User: The target is a PIN domain-containing protein from a Micrarchaeota archaeon, and the binder is a nanobody.

Target sequence: MYFLDTYAMIEYLRGNRKAEKIIENGDFCTSDYQLMELYYISLREQGENRAEEYFEAFAIAKVSIPERTLKNAMKMRLEFQNKGKNISYVDAIGYAYSLENGMEFVTGDAAFAGLGNVENISR

Starting design: EVQLVESGGGLVQTGGSLRLSCTASGSISRFPLIGWYRQVPGTQYELVAGITSAGRIGYEDSVKGRFTISRDNAKNTLYLQMNSLKPEDTGMYYCAGLEKRSGTISWGQGTQVTVSS

Structure prediction before any mutation:
């Protein structure tokens, strides 16, 4: 099962074939934090009507993030920063949730390179 | 070019039930994401209930426990069973799906649901 970061959803909408393969089987989820970023990026690049369509489509796969997971995500973000890797709050949340639930975290951020539970779709 | 056609809307009293159907011109299981959306004119539409091709189901909080989404892949039909209807459920109901490639969203024409006091 996959957890999609915002980049994964954007790349799917742009036709990235790695993202298409991950999403085509429907075995994925995301959260309000990633959806918030998707909405902002879509709003900026394509306008309100398209942003609404994408947000509401991906909301089908939404999961709730427990408060414990938010706290753990911030601890992990600090650990990344202590190793010289700067990840966003939203990426930290998705990564922490993925670890706690035995999921593959789908991202394009090089900061996650080499981690065992990460599917990287960057190019 | 998959067409989605909704049916089953109508006028119903508070507390009543309706069953909506959405029939696809192609295989409905090929939509990674497909669901029911509703809109009151002059407002934004909102997700009511959806299902992924893997069978994962999501509901809006206000309908949880009252509405049930299901699909019949052999009939290429998505269903929404709506029980314990309230006046705030009134709106145009659309079936919509995110197509496998291109990120295109296919929309049905809508079916009106009106819940009277």
């Amino acid at each position: 099962m996959y957890f999609l970061d915002t980049y994964a959803m954007i790349e799917y909408l742009r036709g990235n074939r790695k993202a298409e393969k991950i999403i085509e089987n429907g075995d994925f989820c995301t959260s309000d934090y990633q959806l918030m970023e998707l909405y902002y990026i879509s709003l900026r690049e394509q306008g309100e009507n398209r942003a609404e369509e994408y947000f509401e489509a991906f909301a089908i796969a939404k999961v709730s993030i427990p408060e414990r997971t938010l706290k753990n995500a911030m601890k992990m973000r600090l650990e990344f920063q202590n190793k010289g890797k700067n990840i966003s709050y939203v990426d930290a949340i998705g990564y922490a949730y993925s670890l706690e639930n035995g999921m593959e975290f789908v991202t394009g951020d090089a900061a996650f390179a080499g981690l065992g539970n990460v599917e990287n779709i960057s190019r | 070019e998959v067409q989605l056609v909704e049916s089953g809307g109508g006028l119903v009293q508070t507390g009543g039930s309706l069953r909506l159907s959405c029939t696809a011109s192609g295989s409905i299981s090929r939509f990674p994401l497909i669901g029911w959306y509703r809109q009151v004119p002059g407002t934004q539409y909102e997700l009511v209930a959806g299902i992924t091709s893997a069978g994962r189901i999501g509901y809006e909080d206000s309908v949880k426990g009252r509405f049930t989404i299901s699909r019949d892949n052999a009939k290429n039909t998505l269903y929404l069973q709506m029980n314990s209807l309230k006046p705030e459920d009134t709106g145009m109901y659309y079936c919509a799906g995110l197509e496998k490639r291109s990120g295109t969203i296919s929309w049905g024409q809508g079916t009106q649901v009106t819940v009277s006091s």

How does this design sit on the target?

Model: It covers a largely helical surface. In CDR1, binder P32 rests against target I23, and binder L33 against target F28, F58 and I60. CDR2 lies along target E24 to D27. In CDR3, L98 meets target Y12 and F58, while I105 meets target E53 and Y54. Framework residues Y37, Q44, L47 and W107 hydrogen-bond to target glutamates.

Numbering is sequential along each chain, not by an antibody scheme. All structures and binding effects here are computed predictions, not experimental measurements.

User: What does G35→R + I105→Y do to the binder?

Model: This candidate is predicted to weaken binding greatly, so the starting design remains the parent sequence. Binder G35 only grazes target I60, and I105 leans on target E53 and Y54. Both replacements add bulk and may crowd the interface, but the candidate cannot be placed reliably, and neither mutation can be blamed alone.

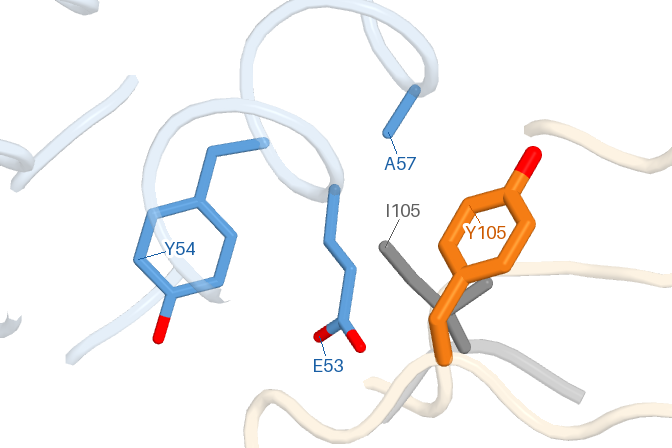
I105→Y beside target E53, Y54 and A57, with the old side chain gray, the new one orange and target residues blue. Each close-up shows one of several predicted models, with close polar atoms joined by dashes; the text goes by what most predictions agree on, which may be fewer bonds.

User: What about L33→Y + I51→S?

Model: Predicted binding is much weaker. Binder L33 occupies the hydrophobic patch of target F28, F58 and I60, whose edge binder I51 just reaches. No dependable arrangement emerges after the change. Tyrosine may be too large for the patch, and serine may give CDR2 less internal support.

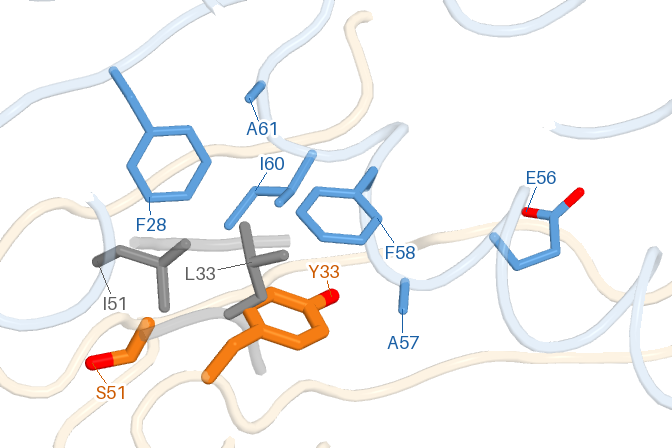
L33→Y + I51→S near target F28, F58 and I60.

User: How does G103→V + I105→L fare?

Model: Binding is predicted to stay about the same, and the parent sequence is kept. Valine makes fuller contact with target L13 than glycine does, while leucine keeps target E53 and exchanges Y54 for A57. Hydrogen bonds from binder Q44, E99 and W107 are lost, perhaps offsetting the new packing.

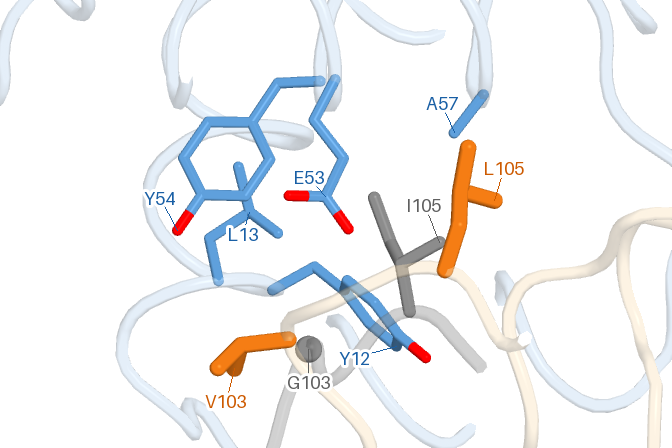
G103→V + I105→L near target L13, E53, Y54 and A57.

User: And P32→E + I105→V?

Model: This pair is predicted to strengthen binding, and the candidate becomes the parent sequence. Binder E32 reaches target E24 and F28 as well as I23, while the smaller V105 retains only target E53. Binder R56 gains a salt bridge to target D27, and binder L33 and L98 pick up target A57 and L13 respectively, although CDR2 loses some hydrogen bonding. The longer reach at position 32 may help, but the two mutations are not separated.

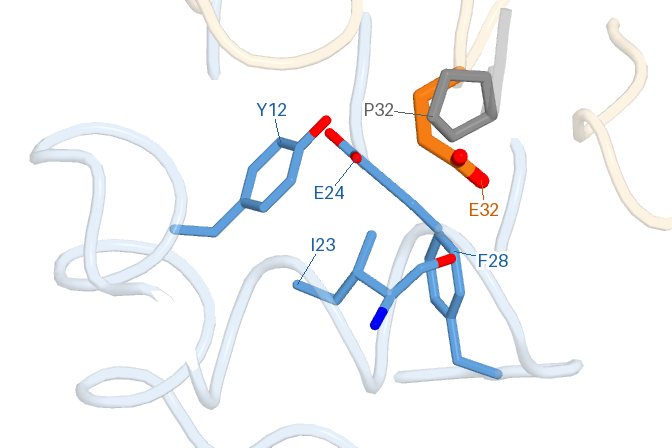
P32→E among target Y12, I23, E24 and F28.

User: What happens with L33→E + T52→V?

Model: A large loss of binding is predicted. Binder L33 is now surrounded by target F28, A57, F58 and I60, whereas T52 only skims target I60 and A61. The candidate has no reliable placement. Burying a carboxylate among nonpolar residues is a plausible cause, though valine could contribute.

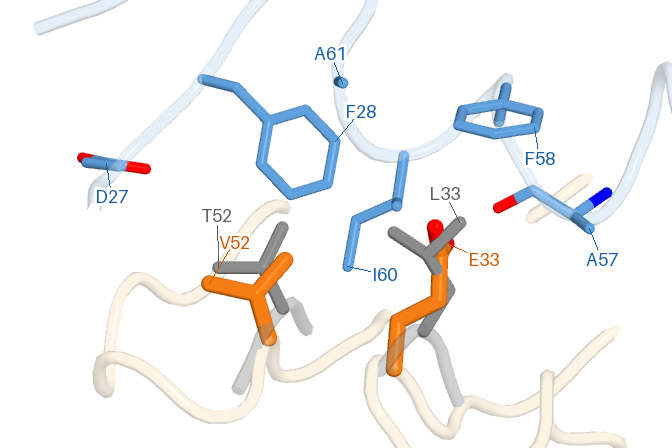
L33→E + T52→V near target F28, F58, I60 and A61.

User: What does G35→M do alone?

Model: It is predicted to weaken binding sharply. Glycine has only marginal contact with target I60, yet methionine leaves no convincing bound arrangement. A residue with little contact can still matter: the absence of a side chain probably lets the two surfaces approach.

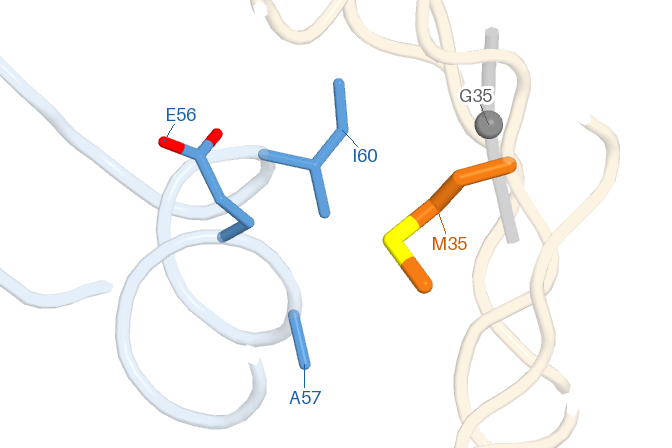
G35→M beside target E56, A57 and I60.

User: How about L33→Y + V105→N?

Model: Modelled binding falls far below that of the parent sequence. Leucine's place in the hydrophobic patch and valine's contact with target E53 give way to an uncertain complex. Both candidates with binder Y33 fare badly, which casts suspicion on tyrosine, although each carries another mutation.

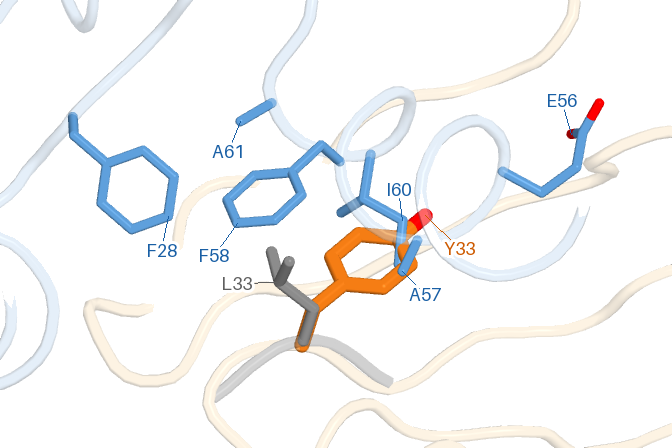
L33→Y laid onto the parent's pose, near target F28, A57, F58 and I60.

User: And G35→D + R56→K?

Model: These mutations are predicted to weaken binding severely. In the parent sequence, binder R56 touches target M1 and forms a salt bridge with target D27; the new contacts cannot be assigned reliably. Lysine preserves the charge, so the likelier problem is fitting aspartate near target I60, consistent with the other replacements of binder G35.

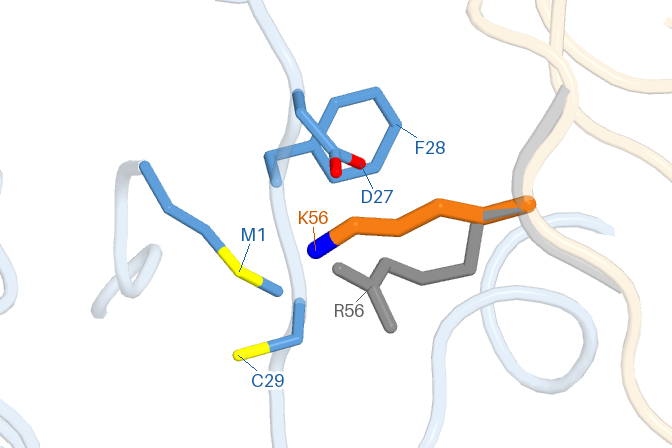
R56→K laid onto the parent's pose, near target M1, D27 and F28.

User: What is the effect of I51→M?

Model: Predicted binding is essentially unchanged, and the mutation is not carried forward. Isoleucine and methionine both merely brush target I60, suggesting that this hydrophobic swap is too peripheral to matter.

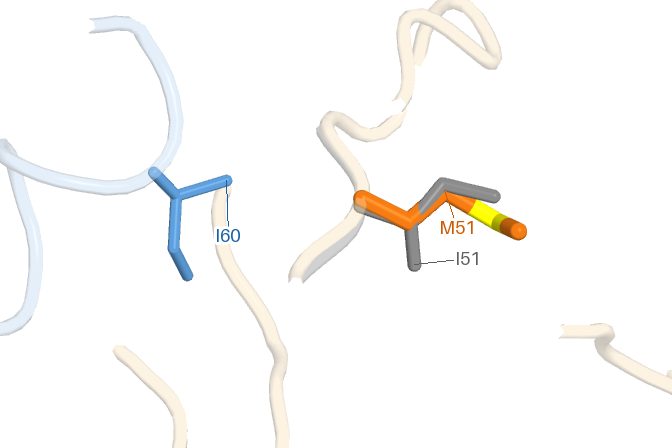
I51→M beside target I60.

User: What about S53→T + K100→V?

Model: The pair is predicted to weaken binding. Binder S53 lightly touches target E24, whereas threonine has no consistent partner. Valine, like lysine, lies against target E24, but it offers that acidic residue no positive charge. This may contribute, along with losing the hydrogen bond from the backbone of binder R101 to the same glutamate.

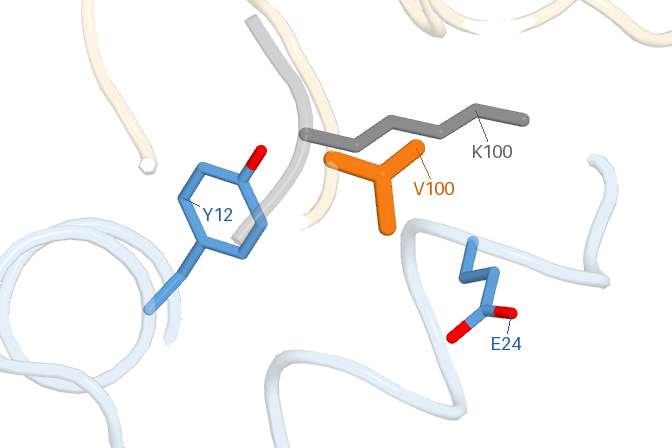
K100→V near target Y12 and E24.

User: How does R101→H + V105→K compare?

Model: Binding is expected to be far weaker. Histidine keeps arginine's backbone hydrogen bond to target E24 and also bonds through its side chain. Lysine keeps valine's contact with target E53 and bonds to its backbone. These gains do not explain the result, though binder L98 shifts from target F58 to A57, which may signal poorer hydrophobic packing.

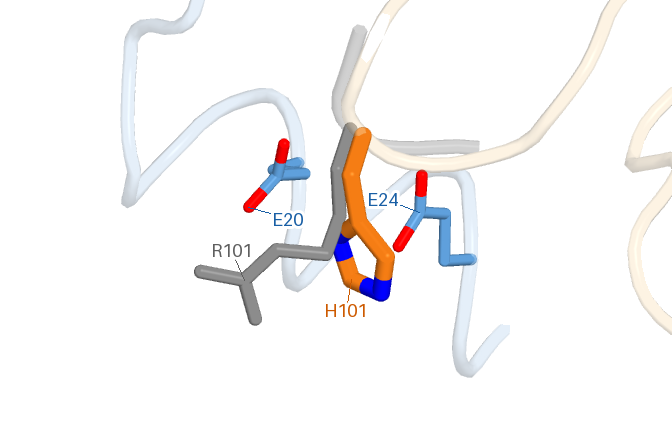
R101→H near target E20 and E24.

User: And E32→D + A54→L?

Model: The prediction is about level with the parent sequence, which stays. Aspartate keeps target I23 and hydrogen-bonds to target Y12, but gives up target E24 and F28. Leucine lies against target G26, where alanine meets D27. Extra packing by binder T52 and L98 may balance the lost salt bridge between binder R56 and target D27.

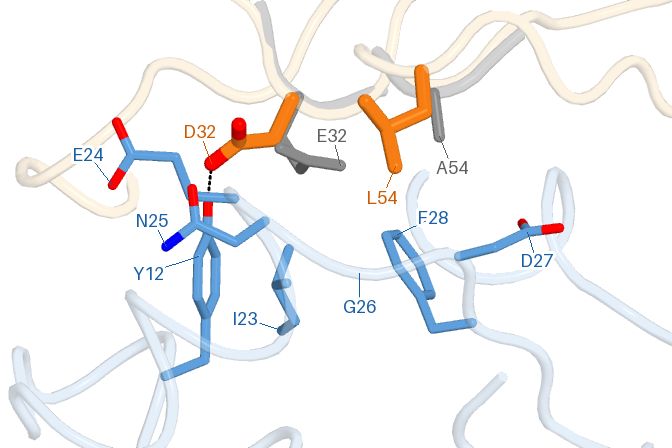
E32→D + A54→L near target Y12, I23, G26 and D27.

User: What does L33→F + L98→A do?

Model: It is predicted to weaken binding drastically. Both binder leucines touch target F58, with L98 also reaching target L13, and the candidate has no trustworthy placement. Phenylalanine may overfill one spot while alanine leaves a cavity at the other.

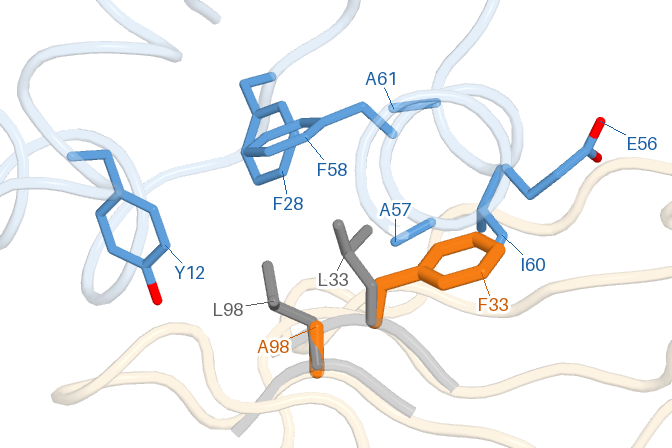
L33→F + L98→A laid onto the parent's pose, near target Y12, F28, F58 and I60.

User: And L98→I by itself?

Model: Predicted binding drops steeply. Isoleucine keeps target F58 but trades L13 for Y12 and A57, while binder L33 loses target A57. The two side chains are equal in size, so shape is the likely issue: isoleucine branches closer to the backbone and may disturb the neighbouring fit.

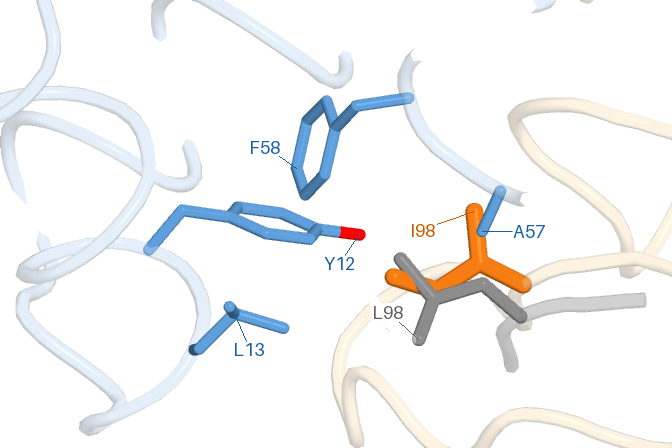
L98→I among target Y12, L13, A57 and F58.

User: What happens with G58→N + G103→P?

Model: Stronger binding is predicted, so both mutations enter the parent sequence. The glycines make only glancing contacts. Binder N58 now hydrogen-bonds to the backbone of target A59 and K62, and the backbone of binder P103 bonds to target Y54. Proline may also stiffen CDR3, where R101 gains contacts with target Y12 and E20. Either mutation, or both, could account for the gain.

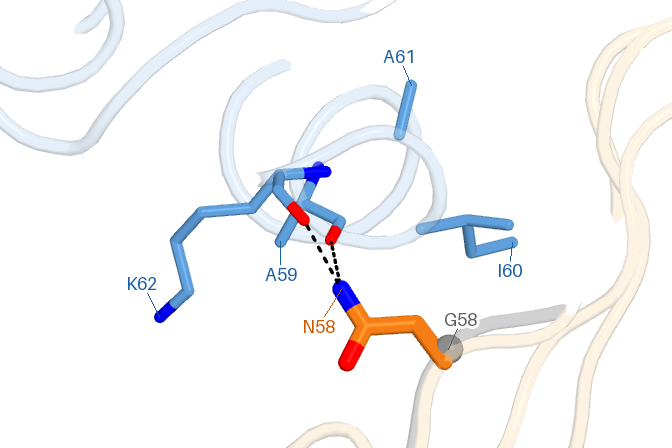
G58→N beside target A59, I60, A61 and K62.

User: How about N58→W + E99→R?

Model: No appreciable change in binding is predicted, and neither mutation is kept. Tryptophan replaces asparagine's hydrogen bonds with packing against target I60 and K62, apparently an even trade. Binder position 99 hardly reaches target Y12 with either charge.

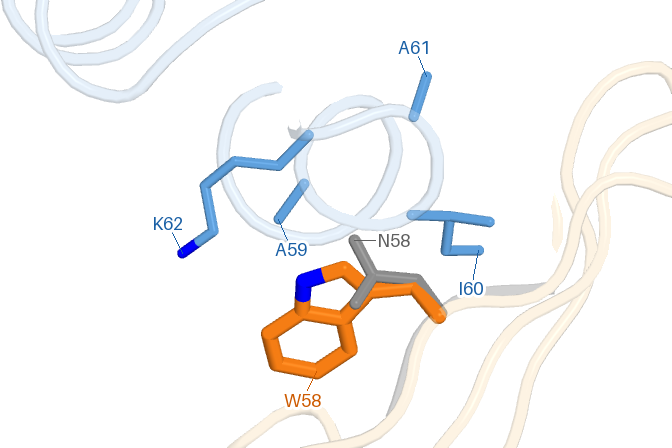
N58→W beside target A59, I60 and K62.

User: And R101→M + P103→L?

Model: Computed binding holds roughly steady, so the parent sequence stands. Methionine loses arginine's contacts with target Y12, E20 and E24, including the salt bridge to E24. Leucine exchanges proline's hydrogen bond to target Y54 for packing against target Y12 and L13, which may compensate.

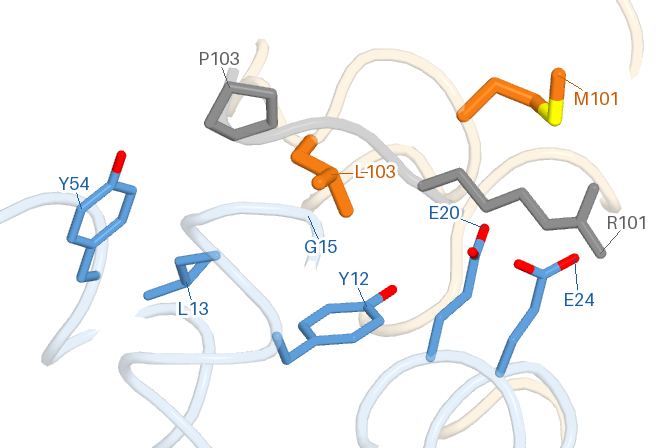
R101→M + P103→L near target Y12, L13, E20, E24 and Y54.

User: What does E32→L do?

Model: It is predicted to strengthen binding and joins the parent sequence. Glutamate touches target I23 and F28; leucine keeps both and adds target Y12 and E24. Binder T52 also gains target F28. This mutation is isolated, so it earns the credit. Leucine probably suits the nonpolar surroundings better, and it removes a negative charge near target E24.

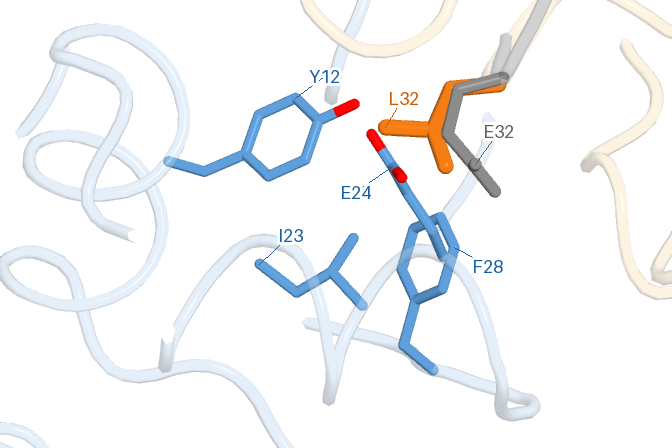
E32→L among target Y12, I23, E24 and F28.

User: What about N58→I + P103→G?

Model: Binding is predicted to remain similar, and the parent sequence is retained. Isoleucine rests against target I60 and K62 in place of asparagine's hydrogen bonds. Glycine loses the backbone hydrogen bonds that proline makes to target R50 and Y54. Proline thus seems dispensable, at least with isoleucine at binder position 58.

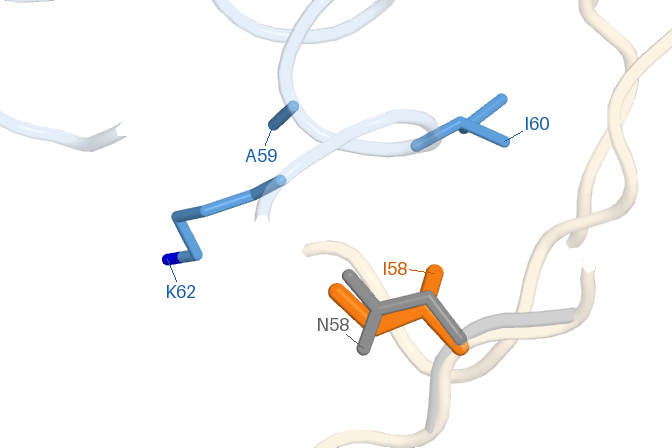
N58→I beside target A59, I60 and K62.

User: Which design is best overall?

Model: The one carrying P32→L + G58→N + G103→P + I105→V relative to the start. It is predicted to bind much more strongly than the starting design, with a confidently modelled interface.

Final design: EVQLVESGGGLVQTGGSLRLSCTASGSISRFLLIGWYRQVPGTQYELVAGITSAGRINYEDSVKGRFTISRDNAKNTLYLQMNSLKPEDTGMYYCAGLEKRSPTVSWGQGTQVTVSS

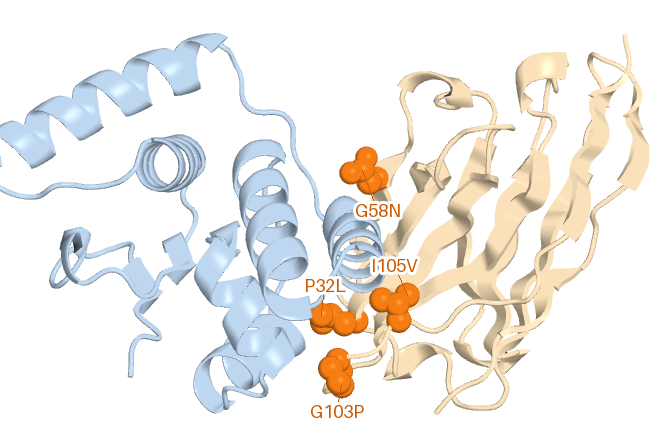
The final complex, with the target pale blue, the binder pale orange and side chains that differ from the start as orange spheres.

User: What does this target want from a binder?

Model: The predictions favor closely fitted leucines at binder positions 32, 33 and 98, covering target Y12, L13, I23, F28, F58 and I60, with glycine leaving room at binder position 35. Polar contacts surround this centre: binder Y37 with target E56, binder R56 with target D27, and binder K100 and R101 with target E24.

The edges appear more tolerant. Binder position 58 accepts hydrogen-bonding asparagine or a hydrophobic side chain, 103 accepts proline among other residues, and 105 suits an aliphatic residue such as valine, although these readings come from paired mutations.

The predictions argue most directly against adding a side chain at binder position 35 or putting isoleucine at 98. Paired mutations also disfavor aromatic or acidic residues at 33, as well as S53→T + K100→V and R101→H + V105→K. Preserving the shape of the hydrophobic centre appears to matter more than adding hydrogen bonds around it.